The target is a bacterial YheU family protein, with the sequence MIIPWDMLEPDTLKQLIEEFVSRDGTDNGYDESMESKVEKISHQLKTGDLIVVFDPIMDSSNIISKQQAEEIYNNS

The starting binder is an antibody Fv, with the sequence VH: EVQLVQSGAEVKKPGESLRISCKGSGYTFTDYEIEWVRQMPGKGLEWMGDISSSLSFITYSPSFQGHVTISADKSISTAYLQWSSLKASDTAMYYCARTDIIRGDFFEYWGQGTLVTVSS VL: DIVMTQTPLSLPVTPGEPASISCKSSQSLLPEYSINQQLTWYLQKPGQSPQLLIYWASNRESGVPDRFSGSGSGTDFTLKISRVEAEDVGVYYCQNTRESPYTFGQGTKLEIK

Co-folded model of the target and the binder:
Amino acid sequence: MIIPWDMLEPDTLKQLIEEFVSRDGTDNGYDESMESKVEKISHQLKTGDLIVVFDPIMDSSNIISKQQAEEIYNNS
Amino acid sequence: EVQLVQSGAEVKKPGESLRISCKGSGYTFTDYEIEWVRQMPGKGLEWMGDISSSLSFITYSPSFQGHVTISADKSISTAYLQWSSLKASDTAMYYCARTDIIRGDFFEYWGQGTLVTVSS
Amino acid sequence: DIVMTQTPLSLPVTPGEPASISCKSSQSLLPEYSINQQLTWYLQKPGQSPQLLIYWASNRESGVPDRFSGSGSGTDFTLKISRVEAEDVGVYYCQNTRESPYTFGQGTKLEIK
């Protein structure tokens, strides 16, 4: 289920972003710092290009792309 | 205590270069962005641009792109605004402000301002 | 660019009376997949830097008196002062904080009459 990113407490959101960046070590950028990666994800959440979702099976939150969220949660 | 301390007032002539500074203290500099705002004499506030703490993202208002350069030195918690060639129309008060990269783009804390006067 | 329009531009008020300032945006200030309106209010007192009053349209910043309140959604927003005090004089600005460029309204000058 989709969770508005700004419903989360700042520290909780920051931790979620940091976990996402750490788990997805195959992303983009050469020479990109953890700080820069966190900033990229933060901006993408604010634009809606990335979406926070709660997975009730895993009892956990995750970050997915807008395209993935539309495929999973939109019924048109 | 969070503080943004800006460099002192400047009196310059057209064509001269200038760099003004904004030094942050009382917080972790790398967790925040610095915004620059212009206020021309007797006028309202204008957003000029910002710089992320990682120095990876610098965004300019279209009105100011190409006219100023925004930079920072995170080792001394300082952001900069600079002109290579000042114009009389650059006469204004310039503010820096801080925003949280996680919470949003509202300007929590403001510097005291730097008055720049450009006259022949 | 999102255009921010404030009314009135000048607001003379008798002390103890309420004041109301309107701010309208050319586009919705509620981002996709968000719950908070990205509209921010500032006060610039005479001779001072701007100070944050209200963020997310209705959230008072720490230390701001509760006589200040913000409301609104989408494109229409209001700042209210329930009982104006002499220390409230200055210029009030609304700001689009949804997307770059983070444009300001023209300002509303609140004066004691």
């Amino acid at each position: 289920m989709i969770i508005p990113w700004d419903m989360l407490e700042p520290d909780t959101l920051k931790q979620l972003i940091e976990e996402f960046v750490s788990r997805d070590g195959t992303d983009n950028g050469y020479d990109e710092s953890m700080e820069s990666k966190v900033e990229k994800i933060s901006h993408q959440l604010k634009t809606g290009d990335l979406i926070v979702v709660f997975d009730p099976i895993m009892d956990s939150s995750n970050i997915i792309s807008k395209q993935q969220a539309e495929e999973i949660y939109n019924n048109s | 205590e969070v503080q943004l301390v800006q460099s002192g007032a400047e009196v310059k002539k057209p064509g001269e270069s200038l760099r003004i500074s904004c030094k942050g203290s009382g917080y972790t500099f790398t967790d925040y962005e610095i915004e620059w705002v212009r206020q021309m004499p007797g006028k309202g506030l204008e957003w000029m641009g910002d710089i992320s703490s990682s120095l990876s993202f610098i965004t300019y208002s279209p009105s100011f792109q190409g006219h100023v350069t925004i930079s920072a030195d995170k080792s001394i918690s300082t952001a900069y605004l600079q002109w290579s060639s000042l114009k009389a129309s650059d006469t204004a008060m310039y503010y820096c402000a801080r925003t949280d990269i996680i919470r949003g783009d509202f300007f929590e804390y403001w510097g005291q301002g730097t008055l720049v006067t450009v006259s022949s | 660019d999102i255009v921010m329009t404030q009314t009135p531009l000048s607001l003379p008020v008798t002390p103890g009376e309420p004041a109301s300032i309107s701010c309208k945006s050319s586009q919705s200030l509620l981002p996709e997949y968000s719950i908070n309106q990205q509209l921010t209010w500032y006060l610039q007192k005479p001779g001072q830097s701007p100070q944050l009053l209200i963020y997310w349209a209705s959230n008072r910043e720490s230390g701001v008196p509760d006589r200040f309140s913000g409301s609104g959604s989408g494109t229409d927003f209001t700042l209210k002062i329930s009982r104006v005090e002499a220390e409230d004089v200055g210029v009030y600005y609304c700001q689009n904080t949804r997307e770059s460029p983070y444009t300001f309204g023209q300002g509303t000058k609140l004066e004691i009459k």

Residues are numbered sequentially along each chain. Binder residues carry HC or LC, for heavy or light chain, and unprefixed residues belong to the target. The structures and binding outcomes are all predictions, with no experimental measurement behind them.

The site is largely helical. CDR-H2 gathers around E39, CDR-H3 reaches P10, L13, K14 and K46, and CDR-H1 meets K14, E35 and H43. CDR-L1 lies along the target's N-terminal residues and extends to I51 and K66. Each candidate is compared with the running best, initially the starting design.

## Candidate 1

Following HC F57→L / LC I35→P, the binder is predicted to bind far less tightly. No reliable pose emerges, so only the old contacts offer clues. HC F57 lies against E39, K40 and H43, while LC I35 covers P4, D6 and M7 and hydrogen-bonds to D6 through its backbone. Proline lacks an amide hydrogen and restricts the loop, which may disrupt that bond.

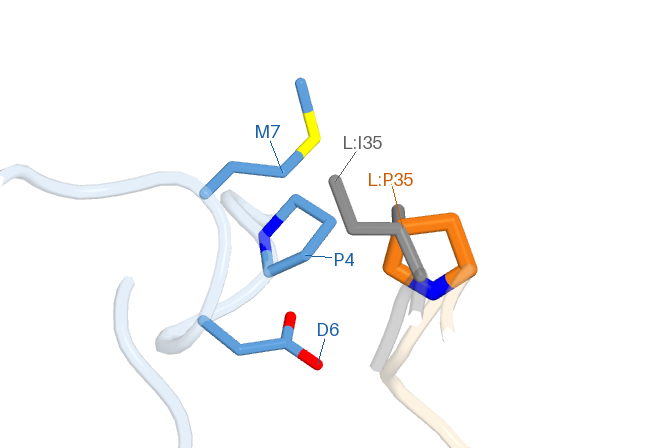
LC I35→P beside P4, D6 and M7, with the old side chain gray, the new one orange and target residues blue. Dashes in these pictures mark polar contacts in a single prediction; the text follows the consensus of the predictions, so the two can differ.

## Candidate 2

The predicted outcome for HC G104→L / LC E32→Y / LC S34→D is a large loss, again without a dependable pose. Tyrosine cannot reproduce the LC E32 salt bridge to K66, and aspartate replaces the hydroxyl of LC S34, a hydrogen-bond partner of W5. Leucine may also crowd CDR-H3, where glycine only grazes K46.

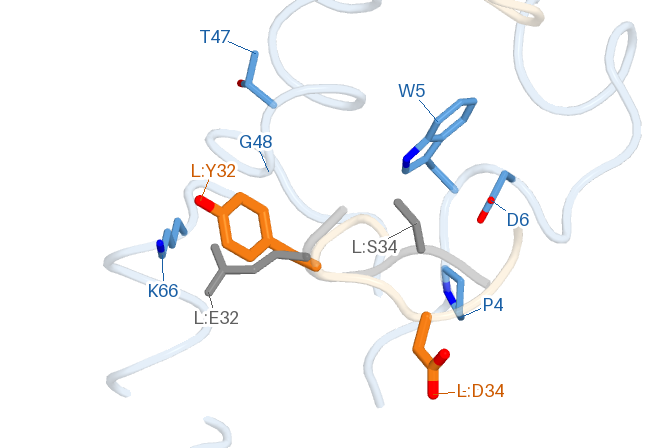
LC E32→Y / LC S34→D, laid onto the earlier design's pose, near W5, D6 and K66.

## Candidate 3

The effect of HC D100→N / HC I101→N / LC Y33→L is computed to be strongly unfavorable, and the complex cannot be placed with confidence. HC I101, which rests against E39, becomes polar, and the LC Y33 ring against I2 and I51 disappears. Both swaps plausibly cost nonpolar contact, while HC D100 loses its charge near K46.

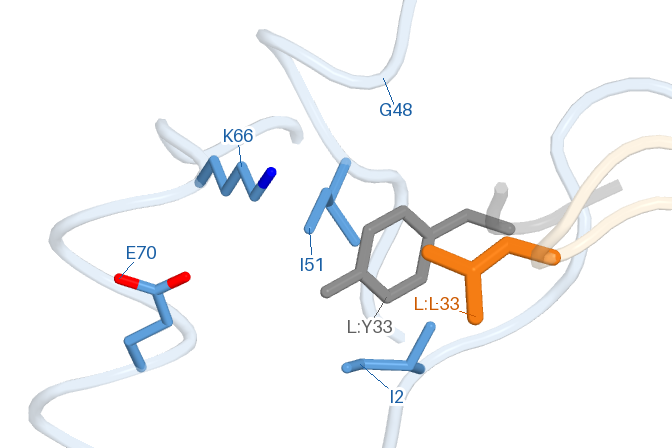
LC Y33→L with I2, I51 and K66.

## Candidate 4

With HC S54→T / HC I102→F, the binder is expected to bind more tightly. In CDR-H2, threonine keeps the serine's hydrogen bonds to E39 and adds nonpolar contact with it. In CDR-H3, phenylalanine retains P10, L13 and K14 and also reaches I17 and V38, suggesting a hydrophobic patch that isoleucine only partly fills. Either swap could be responsible, and both enter the running best.

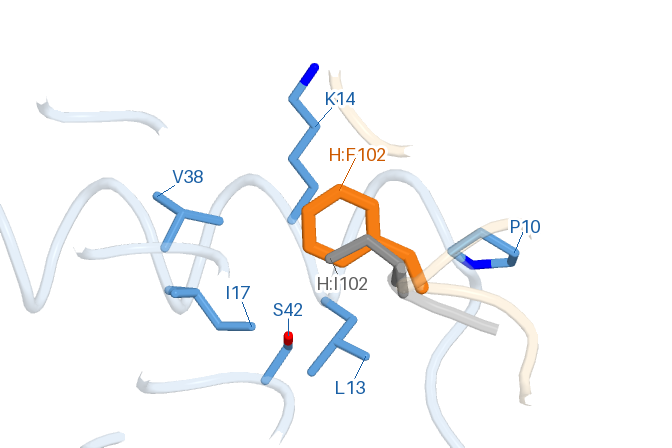
HC I102→F among P10, L13, K14, I17 and V38.

## Candidate 5

Against the new running best, the predicted outcome for HC F57→Y / HC I101→L is a wash. Tyrosine stays against E39 and H43 but leaves K40. Leucine keeps the E39 contact and the backbone bond to K46, and engages S42 through both close contact and a backbone hydrogen bond. These conservative swaps appear tolerated, but neither is kept here.

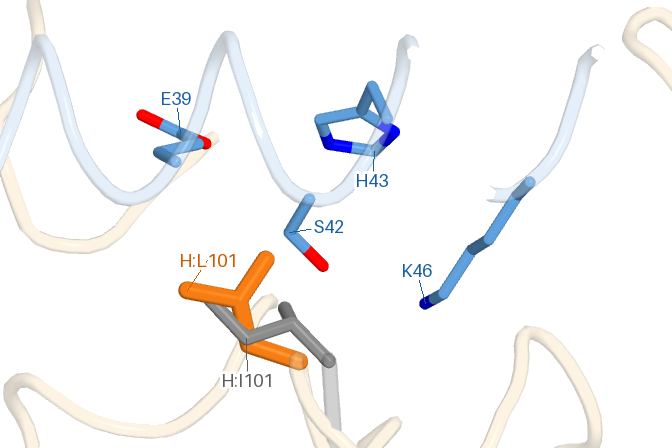
HC I101→L beside E39, S42, H43 and K46.

## Candidate 6

The swaps HC E33→Y / HC F102→I are predicted to be unfavorable for binding. Tyrosine gives up the hydrogen bond to H43 and merely brushes it, while isoleucine holds only L13 and K14, releasing P10, I17 and V38. Elsewhere, LC Y33 exchanges its K66 contact for a backbone bond to W5. The result fits a preference for an aromatic ring at HC 102, although the lost H43 bond could also explain it.

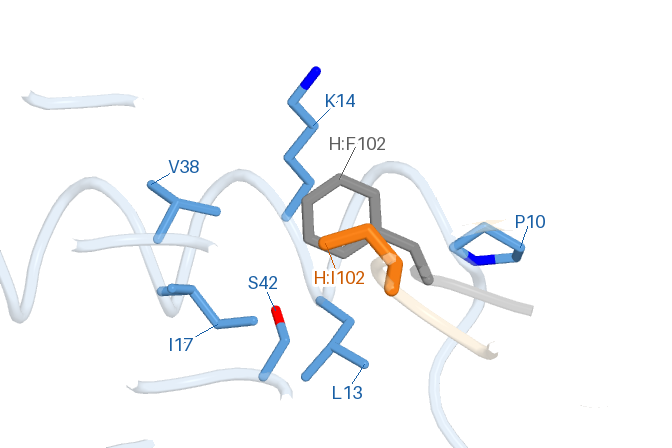
HC F102→I among P10, L13, K14, I17 and V38.

## Candidate 7

Following HC E33→D / HC I101→L / LC Q37→D, the binder is predicted to bind about as tightly as the running best, which stays in place. HC D33 preserves the H43 bond but sits close to the like charge of E39. That repulsion may offset the new contacts of HC L101 with S42 and H43. Neither residue at LC 37 engages the target consistently.

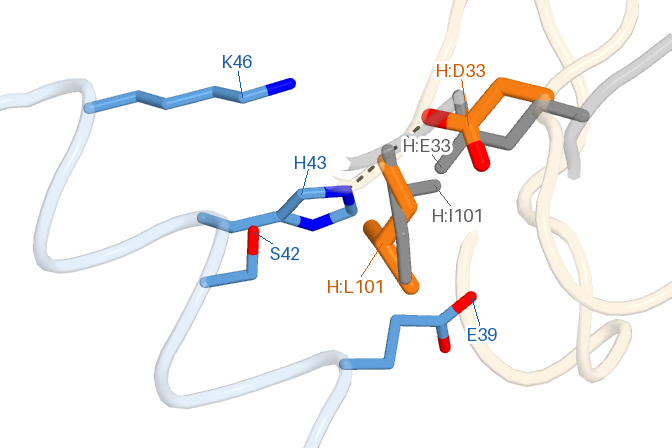
HC I101→L / HC E33→D near E39, S42, H43 and K46.

## Candidate 8

The computed outcome for HC S52→R / HC S53→I is a large loss. Both serines hydrogen-bond to E39, and neither replacement does: arginine bonds to H43 instead, and isoleucine scarcely reaches the glutamate. HC L55 moves against the helix, while HC T54 and HC F57 lose nonpolar contact with E39 and HC S56 releases S36. E39 seems better served by small, well-placed hydroxyls than by a long side chain of opposite charge.

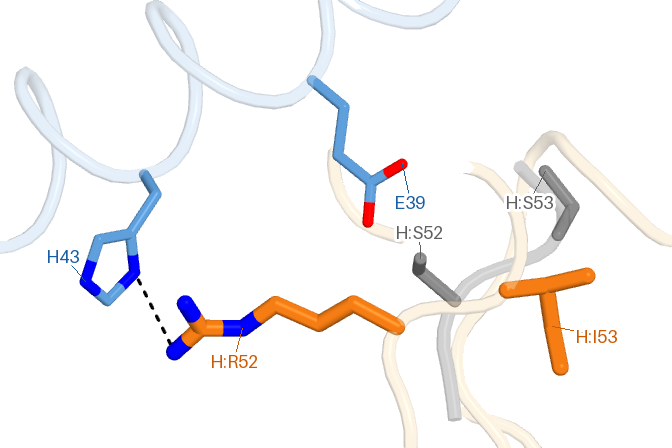
HC S52→R / HC S53→I beside E39 and H43.

## Candidate 9

The predicted effect of HC T54→V / HC F102→G / LC N36→D is strongly unfavorable, leaving no credible pose. Valine lacks the hydroxyl that bonds to E39, and glycine empties the patch around L13 and I17. Aspartate puts a negative charge where LC N36 hydrogen-bonds to the acidic D6. Any of these could account for the loss.

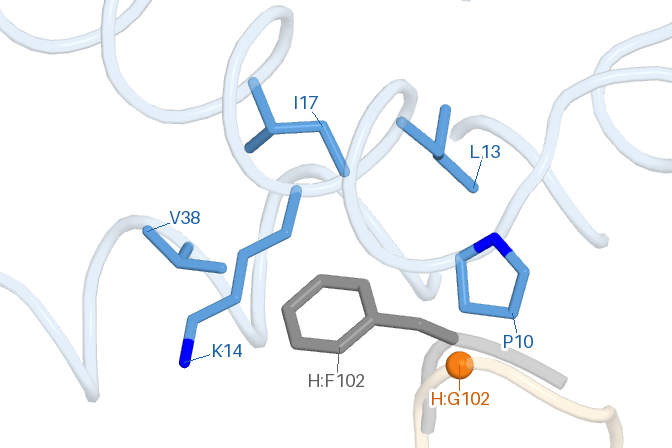
HC F102→G with P10, L13, K14, I17 and V38.

## Candidate 10

After HC G104→Q / LC P31→T, the binder is expected to bind much less tightly. Glutamine gains contact with W5 and a hydrogen bond to D6, while threonine loses the proline's faint contact with K46. More tellingly, LC E32 loses its K66 salt bridge and LC Y33 leaves I2 and K66. Added bulk in CDR-H3 or the removal of a rigid proline may displace CDR-L1.

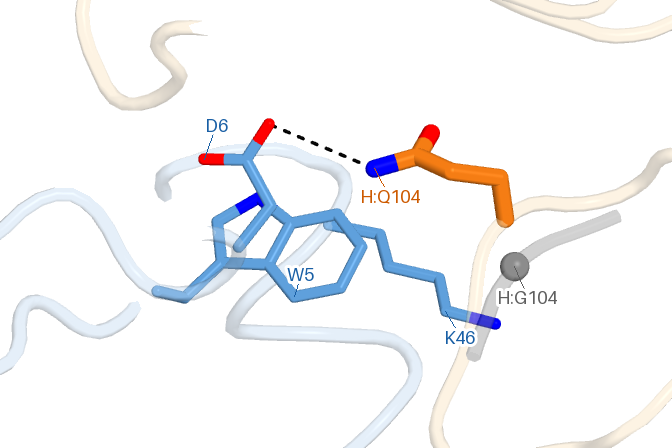
HC G104→Q near W5, D6 and K46.

## Candidate 11

For HC L55→G / HC F57→Y, the predicted outcome is a wash, and the swaps are set aside. HC 55 makes no lasting target contact as either residue, and tyrosine again leaves K40. HC S52 and HC S53 engage E39 more fully, and HC S56 switches its bond from S36 to E39. Glycine may let the loop settle differently, with no evident net benefit.

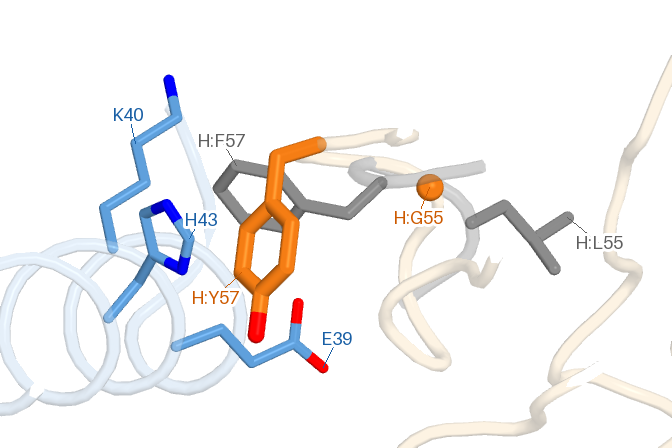
HC F57→Y / HC L55→G near E39, K40 and H43.

## Candidate 12

The combination HC L55→G / HC F57→Y / HC I101→L is computed to be neutral for binding. CDR-H2 rearranges as in candidate 11, tyrosine now retains K40, and leucine adds its S42 contacts. The contacts do not explain why no gain follows, and the running best is unchanged.

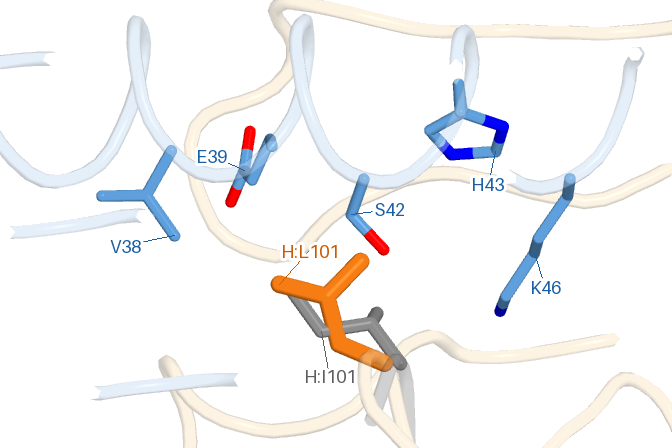
HC I101→L with V38, E39, S42, H43 and K46.

## Candidate 13

Following HC E33→K / LC I35→E, the binder is predicted to bind less tightly. Lysine loses the H43 bond and finds no stable partner. LC E35 preserves the contacts with P4 and M7 and the backbone bond to D6. The missing H43 bond is the visible change, though a carboxylate near D6 may also be costly.

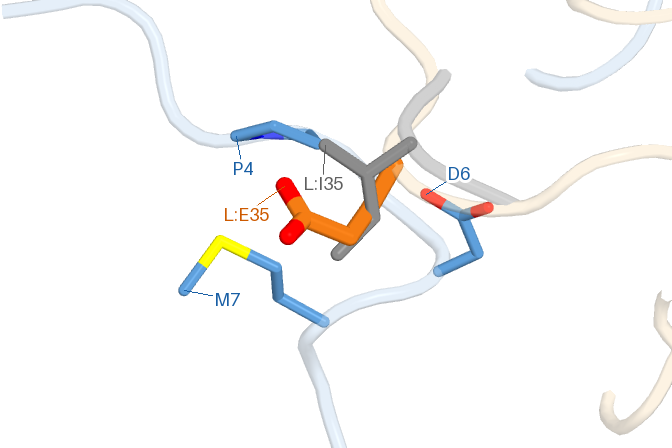
LC I35→E beside P4, D6 and M7.

## Candidate 14

The expected outcome for LC Y33→L / LC I35→R is a loss. Arginine preserves the isoleucine's contacts, but leucine holds only I51, giving up I2 and K66. The LC E32 salt bridge and the LC S34 bond to W5 also disappear, although LC Q38 gains a bond to D6. The tyrosine ring may help seat the whole loop.

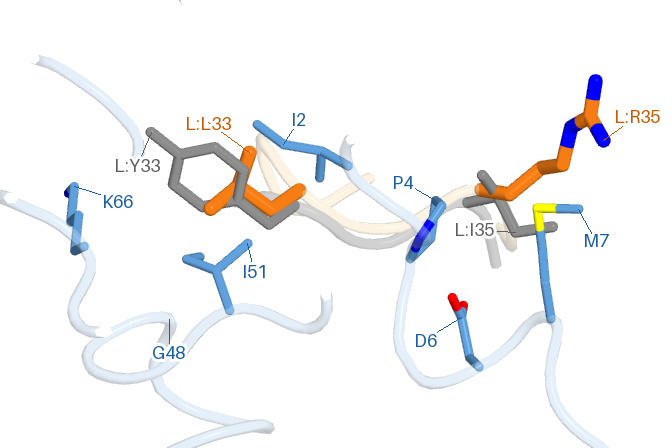
LC Y33→L / LC I35→R near I2, P4, D6, M7, I51 and K66.

## Candidate 15

The modelled effect of HC D31→E / LC Y33→S / LC S34→N is unfavorable. HC E31 maintains the K14 salt bridge, and LC N34 bonds to both W5 and D6. Serine, however, makes only glancing contacts in place of the tyrosine's hold on I2, I51 and K66, and the LC E32 salt bridge is lost again. Extra polar bonds apparently do not compensate.

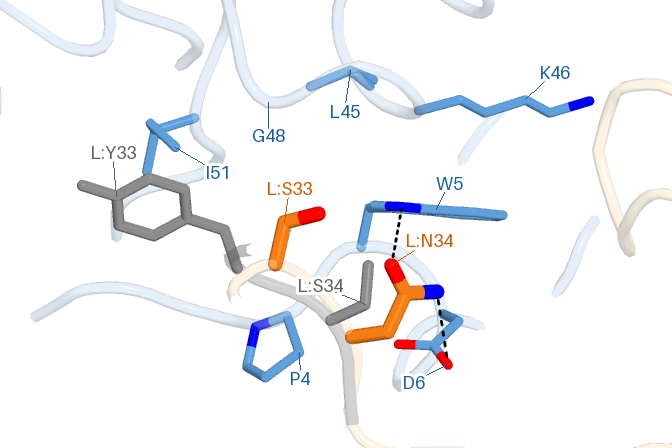
LC Y33→S / LC S34→N near P4, W5, D6, K46 and I51.

## Candidate 16

With HC F57→L / LC P31→E / LC W56→V, the binder is predicted to bind far less tightly. Leucine retains H43 but loses E39 and K40. The replaced light-chain residues are marginal contacts of K46 and D6, but they may support CDR-L1, since LC S34 releases W5. Both candidates with HC L57 fare badly, which suggests a need for a ring without isolating it.

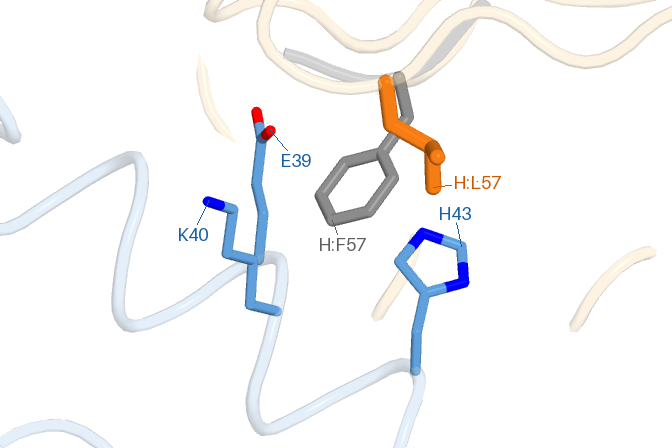
HC F57→L beside E39, K40 and H43.

## Candidate 17

The predicted outcome for HC E33→D / HC L55→G / HC I101→L is a gain, and all three swaps are kept. HC D33 bonds to H43 without the close approach to E39 seen in candidate 7, and HC L101 adds S42. HC S52 and HC S53 engage E39 more fully, and framework HC K74 regains its initial salt bridge with E35, while the contacts from HC T54 to S36 and from LC S34 to W5 are lost. Each swap has appeared in a neutral candidate, so the benefit seems to depend on the combination.

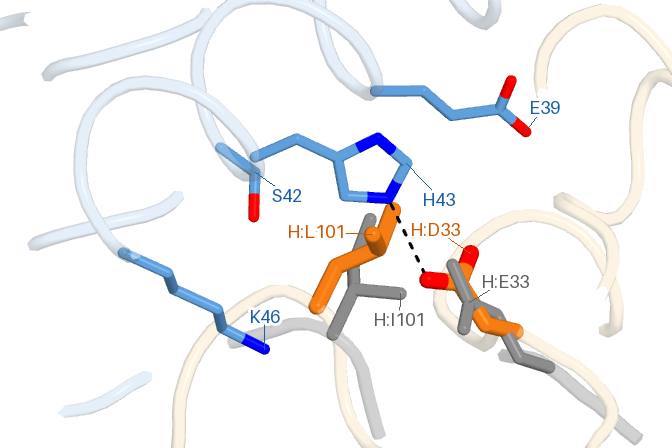
HC I101→L / HC E33→D with E39, S42, H43 and K46.

## The final design and the target's preferences

Candidate 17 is the overall best, with a confidently modelled interface and much stronger predicted binding than the start. It carries HC E33→D / HC S54→T / HC L55→G / HC I101→L / HC I102→F and an unchanged light chain.

Its sequence is VH: EVQLVQSGAEVKKPGESLRISCKGSGYTFTDYDIEWVRQMPGKGLEWMGDISSTGSFITYSPSFQGHVTISADKSISTAYLQWSSLKASDTAMYYCARTDLFRGDFFEYWGQGTLVTVSS VL: DIVMTQTPLSLPVTPGEPASISCKSSQSLLPEYSINQQLTWYLQKPGQSPQLLIYWASNRESGVPDRFSGSGSGTDFTLKISRVEAEDVGVYYCQNTRESPYTFGQGTKLEIK

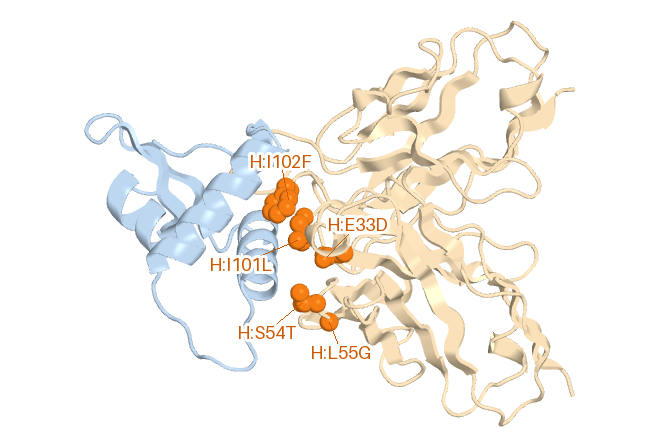
The final complex, with the target pale blue, the binder pale orange and side chains that differ from the start as orange spheres.

The predictions favor small hydroxyl side chains at HC 52 to 54 around E39, an acidic residue at HC 33 for H43, and an aromatic ring at HC 57 along the same helix. In CDR-H3, they favor an aliphatic residue at HC 101 and phenylalanine at HC 102, covering P10, L13, K14, I17 and V38. Salt bridges from HC D31 to K14, HC K74 to E35 and HC D105 to K46 complete the heavy-chain surface. In CDR-L1, they favor the original arrangement, with LC E32 paired to K66, LC Y33 against I2 and I51, LC I35 over P4 and M7, and LC N36 bonded to D6.

The predictions disfavor bulky residues at HC 52, 53 and 104, loss of the rings at HC 57, HC 102 and LC 33, and proline or added negative charge beside D6. Because every candidate combines swaps, these preferences are inferences from patterns, and none is an isolated effect.